# Designing an antibody Fv against PilZ

The target is the pilus assembly protein PilZ from Burkholderiales.

Target sequence: MSGPSSTSTSAGPRPSVIQLVFRERGALYAAYIPAFTDGGLFVPTTRDYKLGDDIYLLLSLPDDIQRYPVAGKIAWITPPNASGGRTQGVGVKFPNDDKTRLLRVKIEEILGTAVSSAKPTQTL

Starting Fv, numbered sequentially along each chain: VH: QVQLVQSGAEVKKPGSSVKVSCKASGGDKSSLQFHWVRQAPGQGLEWMGIIFVLLDIAYYNQRFKGRVTITADESTSTAYMELSSLRSEDTAVYYCAREEKLEGGAFVILVWGQGTLVTVSS VL: DIVMTQTPLSLSVTPGQPASISCRSSQSLVNIYGNSILHWYLQKPGQSPQLLIYEASNRASGVPDRFSGSGSGTDFTLKISRVEAEDVGVYYCMQYLELPNTFGQGTKLEIK

Computed backbone of the complex, before any changes:
């Protein structure tokens, strides 16, 4: 599984890992970005990111005690005071790997038919 | 309900390594994330790292610069912390601690082992 | 890394009097639900740390109601309404929002 450092002995800097906890299906639905090729998540944050930056997440899903690391990339930025009342944050594109594809399946199983809903989300 | 029992105190020479074990009993073993935290005499708590046991992935405090290795054996619900190239300033009590998910979804470090004193002296 | 700064570092209190400990983080600790992911621990002499307060203001199970936590974002306070002899020890705040997790320096509470 990708992550900033799982077995490293390097002296170089290590990026922080943001722990992103979804307690309820509604919050996960609002954050999930099915429109990205490999899926993605909106991450509320006031930190400054640029498109293409790496971001490392440690994800917790509703009713699941397992944590899921994700090494994603910034694909979308919602600035402060964005139109439509959207929360400041970033859209994170999932990587194209087997472990994250399995995570995407878990997310979509939790969301069920809500994934096809026309309801507004935090992005697109 | 869950209990963490650590291996016994150790006396080590500078330049050697120490490996401390932490066995969990009770609770939901599939959810176990172990933290390691140390405390030098008269000093505060210092976070060393975490192991996600099911994923076999560890994250470390960079202060230790690759001297720390955290591993786990899922089948025995036991986490291990190995610190290499020991120096006198590594003399400390080493704690393991376990993450729990509380009612309402909060994650906390809740259960702590009894601590393992490691003394590094010539 | 998120730096956690506690004040004071030492506190001497007459039994029955209140105590107050401050903790400040270098970055906001607010999660997607608006909760601040800041926990308080007590380490009594010779013991392992024990959880007192989680997510800034919630008492852990079995913690007496004389302990309370408040604050949000970057500024947090732990209060003891009436200090008792058993409250002696070192109090730590800890952020649990991101890795690496970080502790404050600790506040030693003593009885006068």
């Amino acid at each position: 599984m990708s992550g900033p450092s799982s077995t490293s002995t390097s002296a170089g800097p290590r990026p922080s890992v943001i722990q992103l906890v979804f307690r309820e299906r509604g919050a996960l639905y609002a954050a999930y970005i099915p429109a990205f090729t490999d899926g993605g998540l909106f991450v509320p944050t006031t930190r400054d990111y640029k498109l293409g930056d790496d971001i490392y997440l440690l994800l917790s899903l509703p009713d699941d005690i397992q944590r899921y690391p994700v090494a994603g990339k910034i694909a979308w930025i919602t600035p402060p005071n964005a139109s439509g009342g959207r929360t400041q944050g970033v859209g994170v594109k999932f990587p194209n790997d087997d472990k994250t594809r399995l995570l995407r399946v878990k997310i979509e199983e939790i969301l069920g038919t809500a994934v096809s809903s026309a309801k507004p989300t935090q992005t697109l | 309900q869950v209990q963490l029992v650590q291996s016994g105190a150790e006396v080590k020479k500078p330049g050697s390594s120490v490996k401390v074990s932490c066995k969990a009993s009770g609770g939901d073993k599939s959810s176990l994330q172990f933290h390691w935290v140390r405390q030098a005499p008269g000093q505060g708590l210092e976070w060393m790292g975490i192991i996600f046991v099911l994923l076999d992935i560890a994250y470390y405090n960079q202060r230790f610069k690759g001297r720390v290795t955290i591993t786990a054996d899922e089948s025995t619900s036991t986490a291990y912390m190995e610190l290499s190239s020991l120096r006198s300033e590594d003399t400390a009590v080493y704690y393991c601690a376990r993450e729990e998910k509380l009612e309402g979804g909060a994650f906390v470090i809740l259960v702590w082992g009894q601590g393992t004193l490691v003394t590094v002296s010539s | 890394d998120i730096v956690m700064t506690q004040t004071p570092l030492s506190l001497s209190v007459t039994p029955g009097q209140p105590a107050s400990i401050s903790c400040r983080s270098s970055q906001s600790l607010v999660n997607i639900y608006g909760n601040s992911i800041l926990h308080w621990y007590l380490q009594k002499p010779g013991q392992s740390p024990q959880l007192l307060i989680y997510e800034a203001s919630n008492r852990a199970s079995g913690v007496p109601d004389r302990f309370s936590g408040s604050g949000s974002g970057t500024d947090f306070t732990l209060k003891i309404s009436r200090v008792e002899a058993e409250d002696v020890g070192v109090y730590y705040c800890m952020q649990y929002l991101e890795l690496p997790n970080t502790f404050g320096q600790g506040t030693k509470l003593e009885i006068k």

All structures and effects here come from comparing computed models of the interface, and none is measured.

## Light-chain Y to D at position 33

Computed binding goes up when aspartate replaces this CDR-L1 tyrosine. The tyrosine lies against target R23 and A27 and hydrogen-bonds to the backbone of R23 and E24. Aspartate trades these contacts for a salt bridge with R23, while light-chain N31 gains a hydrogen bond to the backbone of target V21. Pairing with the arginine's charge seems worth more than covering it with a ring. This mutant becomes the reference, the design on which further changes are made.

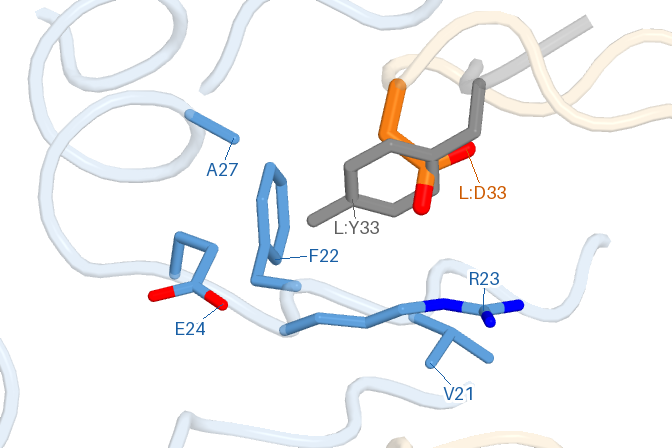
Light-chain Y to D at position 33, with the old side chain gray, the new one orange, and target residues including R23, E24 and A27 blue. These views use one predicted model apiece and draw its polar contacts as dashes; only those that persist from model to model count as bonds in the text.

## Light-chain E to Q at position 55

The glutamine mutant is a far poorer predicted binder and is dropped. Light-chain E55, in CDR-L2, also forms a salt bridge with target R23, whereas glutamine makes no lasting contact. Heavy-chain F107 loses its packing against target V21 as well. Glutamine is nearly the same size as glutamate, so the missing charge is the likely cause.

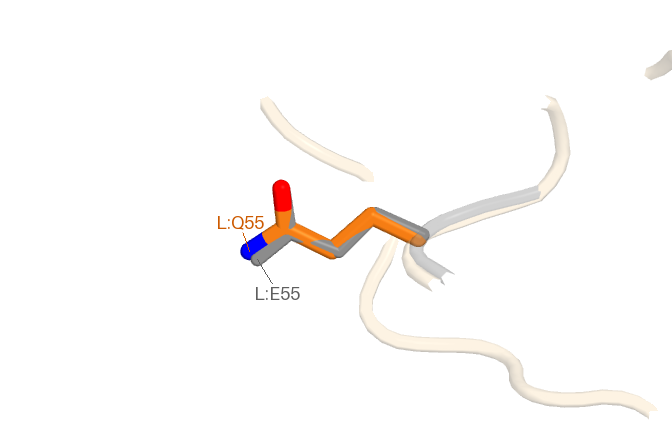
Light-chain E to Q at position 55, with the old binder laid onto the new pose and no target residue near enough to draw.

## Heavy-chain G to D at position 104 and light-chain D to E at position 33

Together these changes leave computed binding about level, and the reference stays. Heavy-chain position 104, in CDR-H3, only grazes target R23 as either residue. Light-chain E33 keeps the salt bridge to R23, packs against target F22, R23 and A27, and hydrogen-bonds to the backbone of R23 and E24. Light-chain N31 loses its bond to target V21. A broader set of contacts need not improve a design.

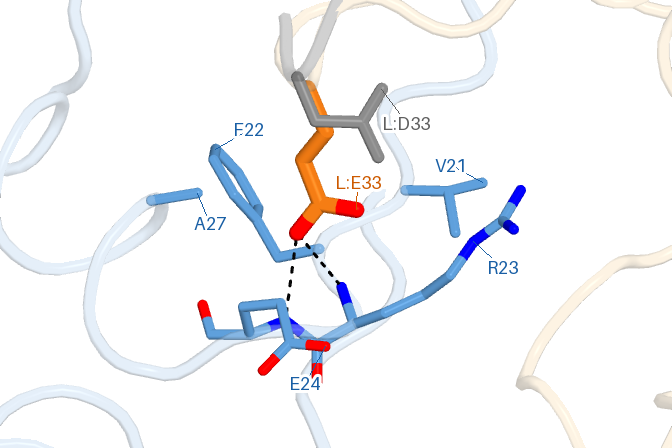
Light-chain D to E at position 33, beside target F22, R23, E24 and A27.

## Heavy-chain L to M at position 55 and K to R at position 101, with light-chain D to E at position 33

The predicted effect of this combination is negative, so it is set aside. Heavy-chain M55 touches target P69 as leucine does. Light-chain E33 keeps the salt bridge to target R23, with the light-chain N31 bond again lost. In CDR-H3, R101 preserves lysine's hydrogen bonds to the backbone of target L61 and D64 but gives up packing against I65. The broader arginine tip may fit less well, although no single change can be blamed.

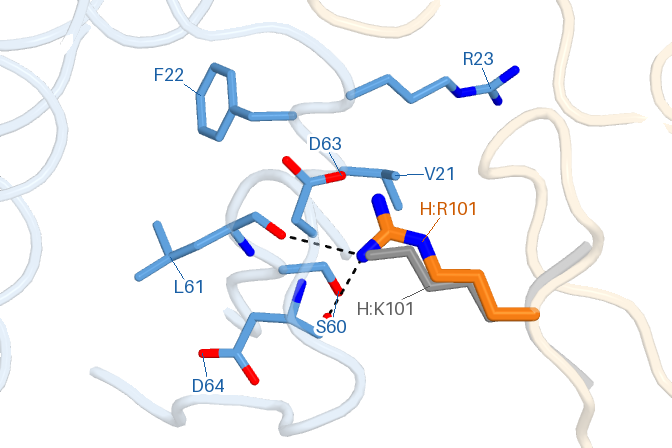
Heavy-chain K to R at position 101, with target residues including S60, L61, D63 and D64.

## Light-chain I to N at position 32 and Y to F at position 96

This double mutant is a better predicted binder and becomes the reference. Light-chain I32 rests against target F22, A31 and P44. Asparagine instead contacts L20, V21 and P44 and hydrogen-bonds to the V21 backbone, a bond that light-chain N31 gives up. In CDR-L3, F96 keeps its backbone hydrogen bond to target Q19 and adds packing against R67. Heavy-chain F52 gains contact with target P69, while heavy-chain F107 leaves target V21. An amide suits exposed strand backbone and a ring suits arginine's flat face, so either change could contribute.

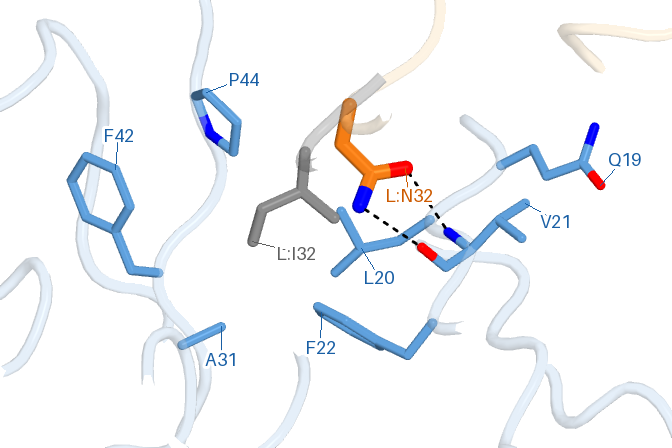
Light-chain I to N at position 32, among target L20, V21, F22, A31 and P44.

## Light-chain N to D at position 32

With aspartate here, computed binding goes down, and asparagine is retained. Both residues contact target L20, V21 and P44 and bond to the V21 backbone, so the contacts do not explain the difference. One possibility is the cost of placing a charge in a largely nonpolar patch.

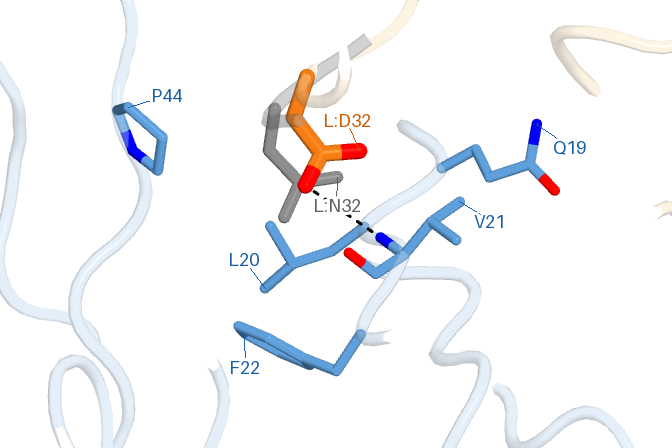
Light-chain N to D at position 32, near target L20, V21 and P44.

## Light-chain D to W at position 33 and F to E at position 96

These changes have a strongly negative predicted effect and are discarded. Tryptophan spreads across target V21 through E24 and A27 but cannot form the salt bridge with R23. Light-chain E96 gains a salt bridge with target R67, losing the ring's packing there and the backbone bond to Q19. The new contacts apparently fail to repay the losses at one or both sites.

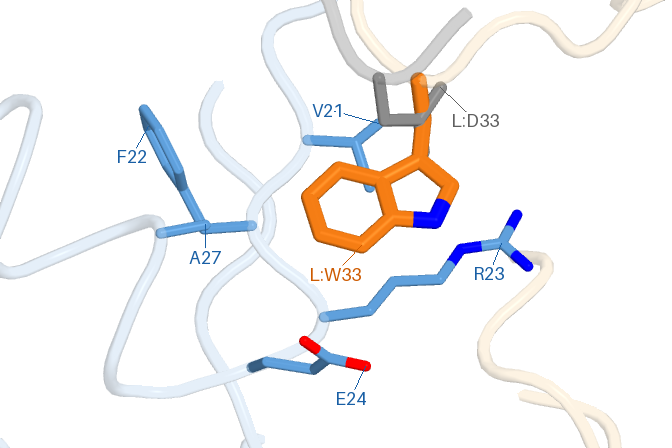
Light-chain D to W at position 33, beside target V21, F22, R23, E24 and A27.

## Light-chain V to K at position 30

Lysine makes little difference to computed binding, and the reference keeps valine. Neither side chain holds a contact with the target, which fits a CDR-L1 position lying outside the interface.

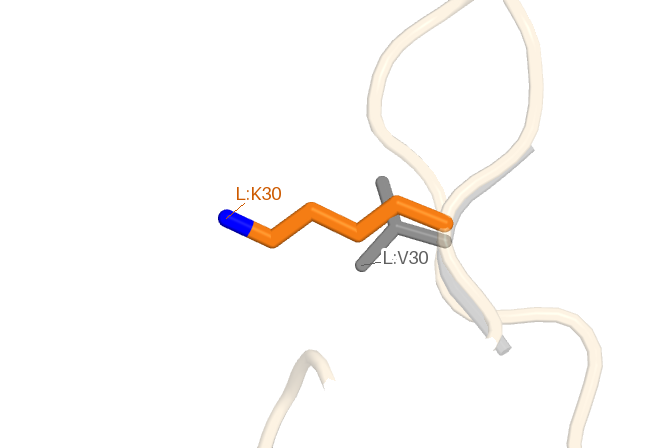
Light-chain V to K at position 30, with no target residue close enough to show.

## Heavy-chain L to M at position 32 and F to T at position 52

The pair gives a poorer predicted binder and is not kept. Heavy-chain position 32, in CDR-H1, contacts target I65 either way. In CDR-H2, F52 spans target L58, R67 and P69, while the small threonine only brushes L58. Light-chain F96 and L99 lose packing against target R67 and L58 respectively, although new contacts form with target Q66 and Q19. Removing the ring is the likelier cause, but it is not tested alone.

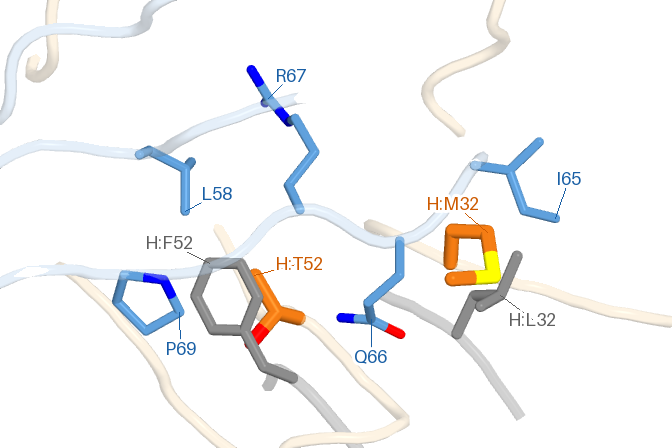
Heavy-chain F to T at position 52 and L to M at position 32, with target L58, I65, R67 and P69.

## Heavy-chain S to N at position 31

The predicted effect of asparagine is about neutral, so serine stays. This CDR-H1 serine has no persistent target contact, and asparagine just reaches target Q66. Heavy-chain Y59 picks up packing against target Y56, without evident benefit.

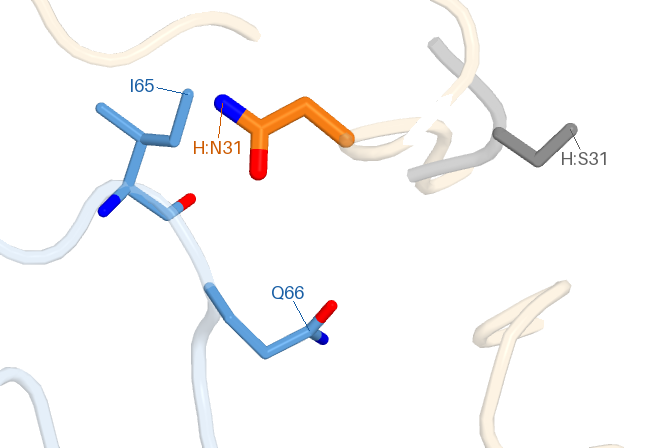
Heavy-chain S to N at position 31 near target I65 and Q66, with the old binder laid onto the new pose.

## Heavy-chain L to I at position 55 and light-chain L to H at position 99

Computed binding goes down sharply with these changes, and neither is carried forward. Heavy-chain I55 keeps contact with target P69 but loses Y68. Light-chain H99 retains leucine's main-chain hydrogen bond with target V17 and its packing against V17 and L58. So small a shift in contacts hardly explains the drop. Polar histidine may suit this hydrophobic spot poorly, or isoleucine's branching may hinder the fit.

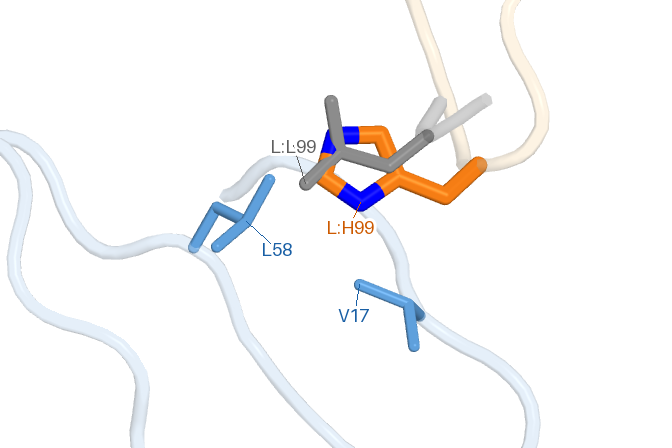
Light-chain L to H at position 99, beside target V17 and L58.

## Heavy-chain K to Y at position 101, with light-chain N to L at position 31 and L to P at position 99

This triple mutant is predicted to bind about as well as the reference, which stands. Heavy-chain Y101 bonds to the backbone of target D63 instead of L61 and D64, and still touches I65. Light-chain L31 packs against target Q19 and V21, which asparagine only skims. Light-chain P99 keeps contact with target V17 but loses L58 and, lacking a backbone NH, the main-chain bond to V17. Heavy-chain Q33 newly engages target R67. Gains and losses may cancel.

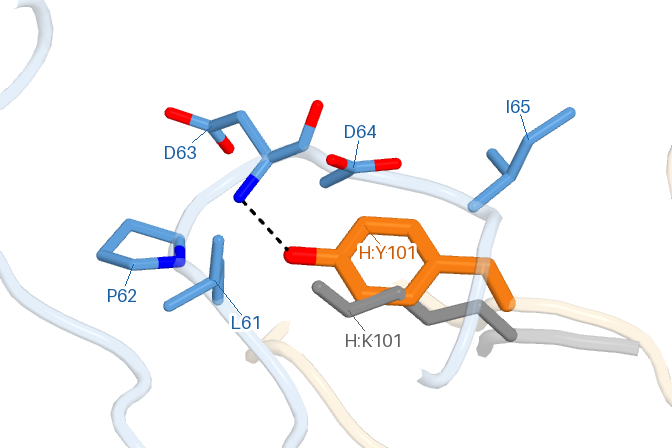
Heavy-chain K to Y at position 101, beside the target loop from L61 to I65.

## Heavy-chain F to R at position 107, with light-chain D to F at position 33 and L to Y at position 97

The result is a much poorer predicted binder, and the reference holds. In CDR-H3, F107 lies against target S60, I65 and R67. Arginine hydrogen-bonds to S60 and the backbone of D64 and I65, but brings a positive charge close to R67. Light-chain F33 replaces the salt bridge to target R23 with packing alone. Light-chain Y97 keeps its main-chain bond to target Q19 and adds contact with I18 and R47. Repulsion and the lost charge pair plausibly outweigh these additions.

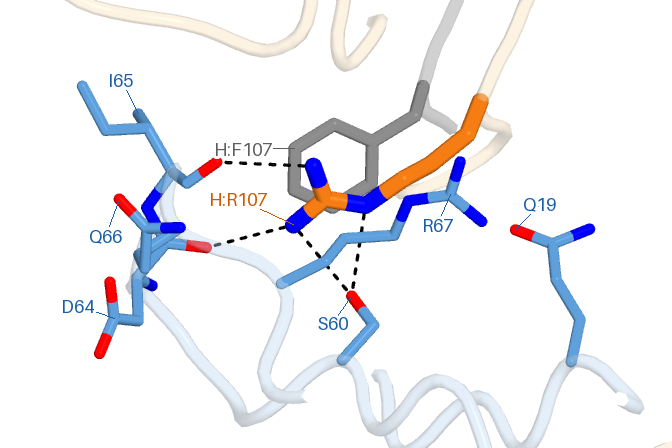
Heavy-chain F to R at position 107, with target S60, D64, I65 and R67.

## Light-chain D to E at position 33

On its own, glutamate leaves computed binding essentially unchanged, so aspartate remains. The salt bridge to target R23 persists, with added packing against V21 and R23. Target Q19 gains a hydrogen bond with light-chain N31 and loses its bond with light-chain F96. Charge appears to matter more here than side-chain length.

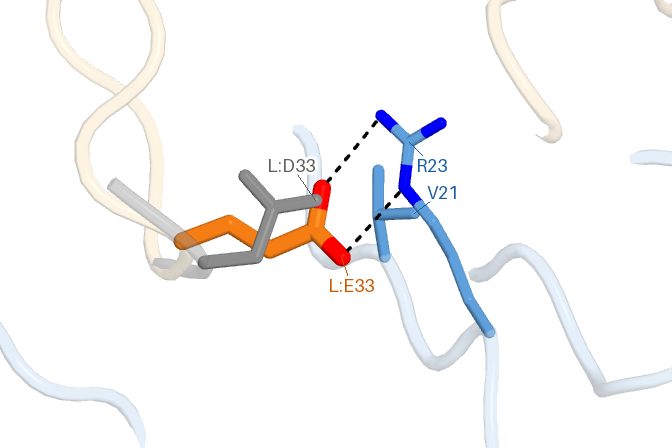
Light-chain D to E at position 33, next to target V21 and R23.

## Heavy-chain L to F at position 55 and light-chain D to N at position 33

Here the predicted effect is negative, and the mutant is dropped. Heavy-chain F55 keeps leucine's contacts with target Y68 and P69 and extends to Q66 and K99. Light-chain N33 bonds to the backbone of target V21 but loses the R23 salt bridge, and light-chain N32 loses contact with target P44. The outcome again suggests a need for charge at light-chain position 33, though the phenylalanine may also contribute.

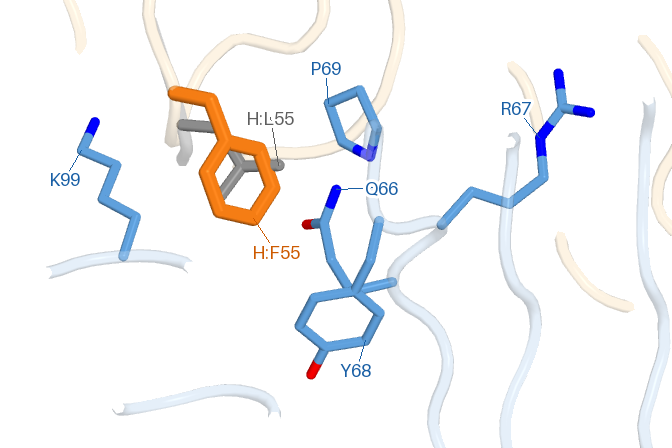
Heavy-chain L to F at position 55, with target Q66, Y68, P69 and K99.

## Heavy-chain L to M at position 55 and F to H at position 107, with light-chain L to V at position 29

Computed binding goes up, and all three changes enter the reference. Heavy-chain M55 preserves packing against target Y68 and P69, and light-chain position 29 stays out of contact. Heavy-chain H107 loses target I65 but still lies against S60 and R67 and adds a hydrogen bond to S60, as does heavy-chain K101. Packing also appears at target Q66 and I18, while light-chain F96 loses its bond to target Q19. Histidine may help by offering a polar, usually uncharged ring beside R67, but its effect is not isolated.

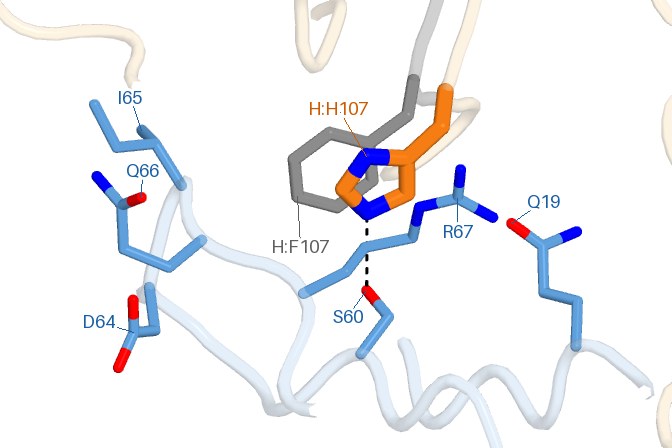
Heavy-chain F to H at position 107, with target S60, I65 and R67.

## Heavy-chain Q to Y at position 33 and K to F at position 101

This pair lowers computed binding greatly and is not adopted. In CDR-H1, Y33 turns a glancing contact into packing and a hydrogen bond to the backbone of target R67. Heavy-chain F101 still touches target I65 but cannot make lysine's hydrogen bonds to S60, L61 and D64. Heavy-chain F52, L54 and Y59 also lose contact with target R67, Q66 and P69 respectively. Lost hydrogen bonds, crowding by the tyrosine, or both could be responsible.

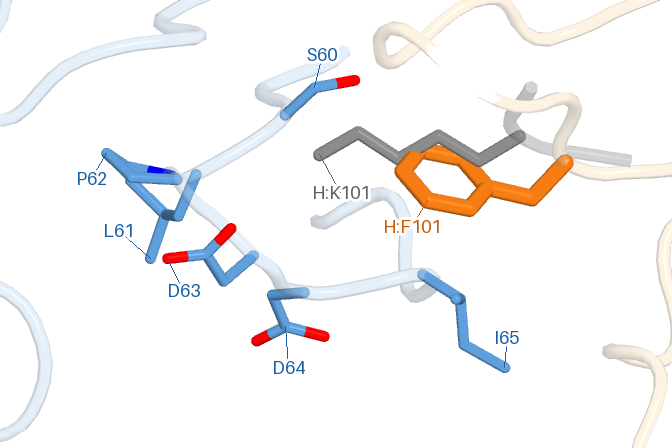
Heavy-chain K to F at position 101, beside target S60 through I65.

## The final design and what the predictions favor

The best design carries heavy-chain M55 and H107 with light-chain V29, N32, D33 and F96. It is a far better predicted binder than the starting Fv, and its interface is modelled with confidence.

Final Fv: VH: QVQLVQSGAEVKKPGSSVKVSCKASGGDKSSLQFHWVRQAPGQGLEWMGIIFVLMDIAYYNQRFKGRVTITADESTSTAYMELSSLRSEDTAVYYCAREEKLEGGAHVILVWGQGTLVTVSS VL: DIVMTQTPLSLSVTPGQPASISCRSSQSVVNNDGNSILHWYLQKPGQSPQLLIYEASNRASGVPDRFSGSGSGTDFTLKISRVEAEDVGVYYCMQFLELPNTFGQGTKLEIK

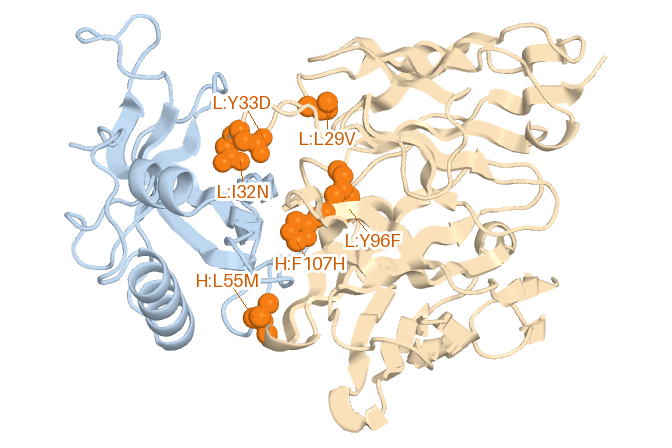
The whole final complex, with the target pale blue, the binder pale orange, and side chains that differ from the start as orange spheres.

The predictions most clearly favor acidic partners for target R23: glutamate at light-chain position 55 and either acid at light-chain position 33. The final model repeats this pairing elsewhere, with heavy-chain E99 meeting target R67, and light-chain E98 and D1 meeting target R47 and R14.

Along the target strand from V17 to F22, the favored design uses main-chain hydrogen bonds from light-chain L97 and L99 and a neutral amide at light-chain position 32. Around target L58, R67 and P69, it places rings at heavy-chain position 52 and light-chain position 96, with leucine or methionine at heavy-chain position 55. Near target S60 through I65, it has a hydrogen-bond donor such as lysine at heavy-chain position 101 and histidine at heavy-chain position 107. Most of these preferences are inferred from combined changes and are less certain.

The predictions argue against neutralizing the partners of target R23 or putting an acid at light-chain position 32. More tentatively, they disfavor positive charge beside target R67, a small residue at heavy-chain position 52, histidine at light-chain position 99, and a side chain unable to hydrogen-bond at heavy-chain position 101.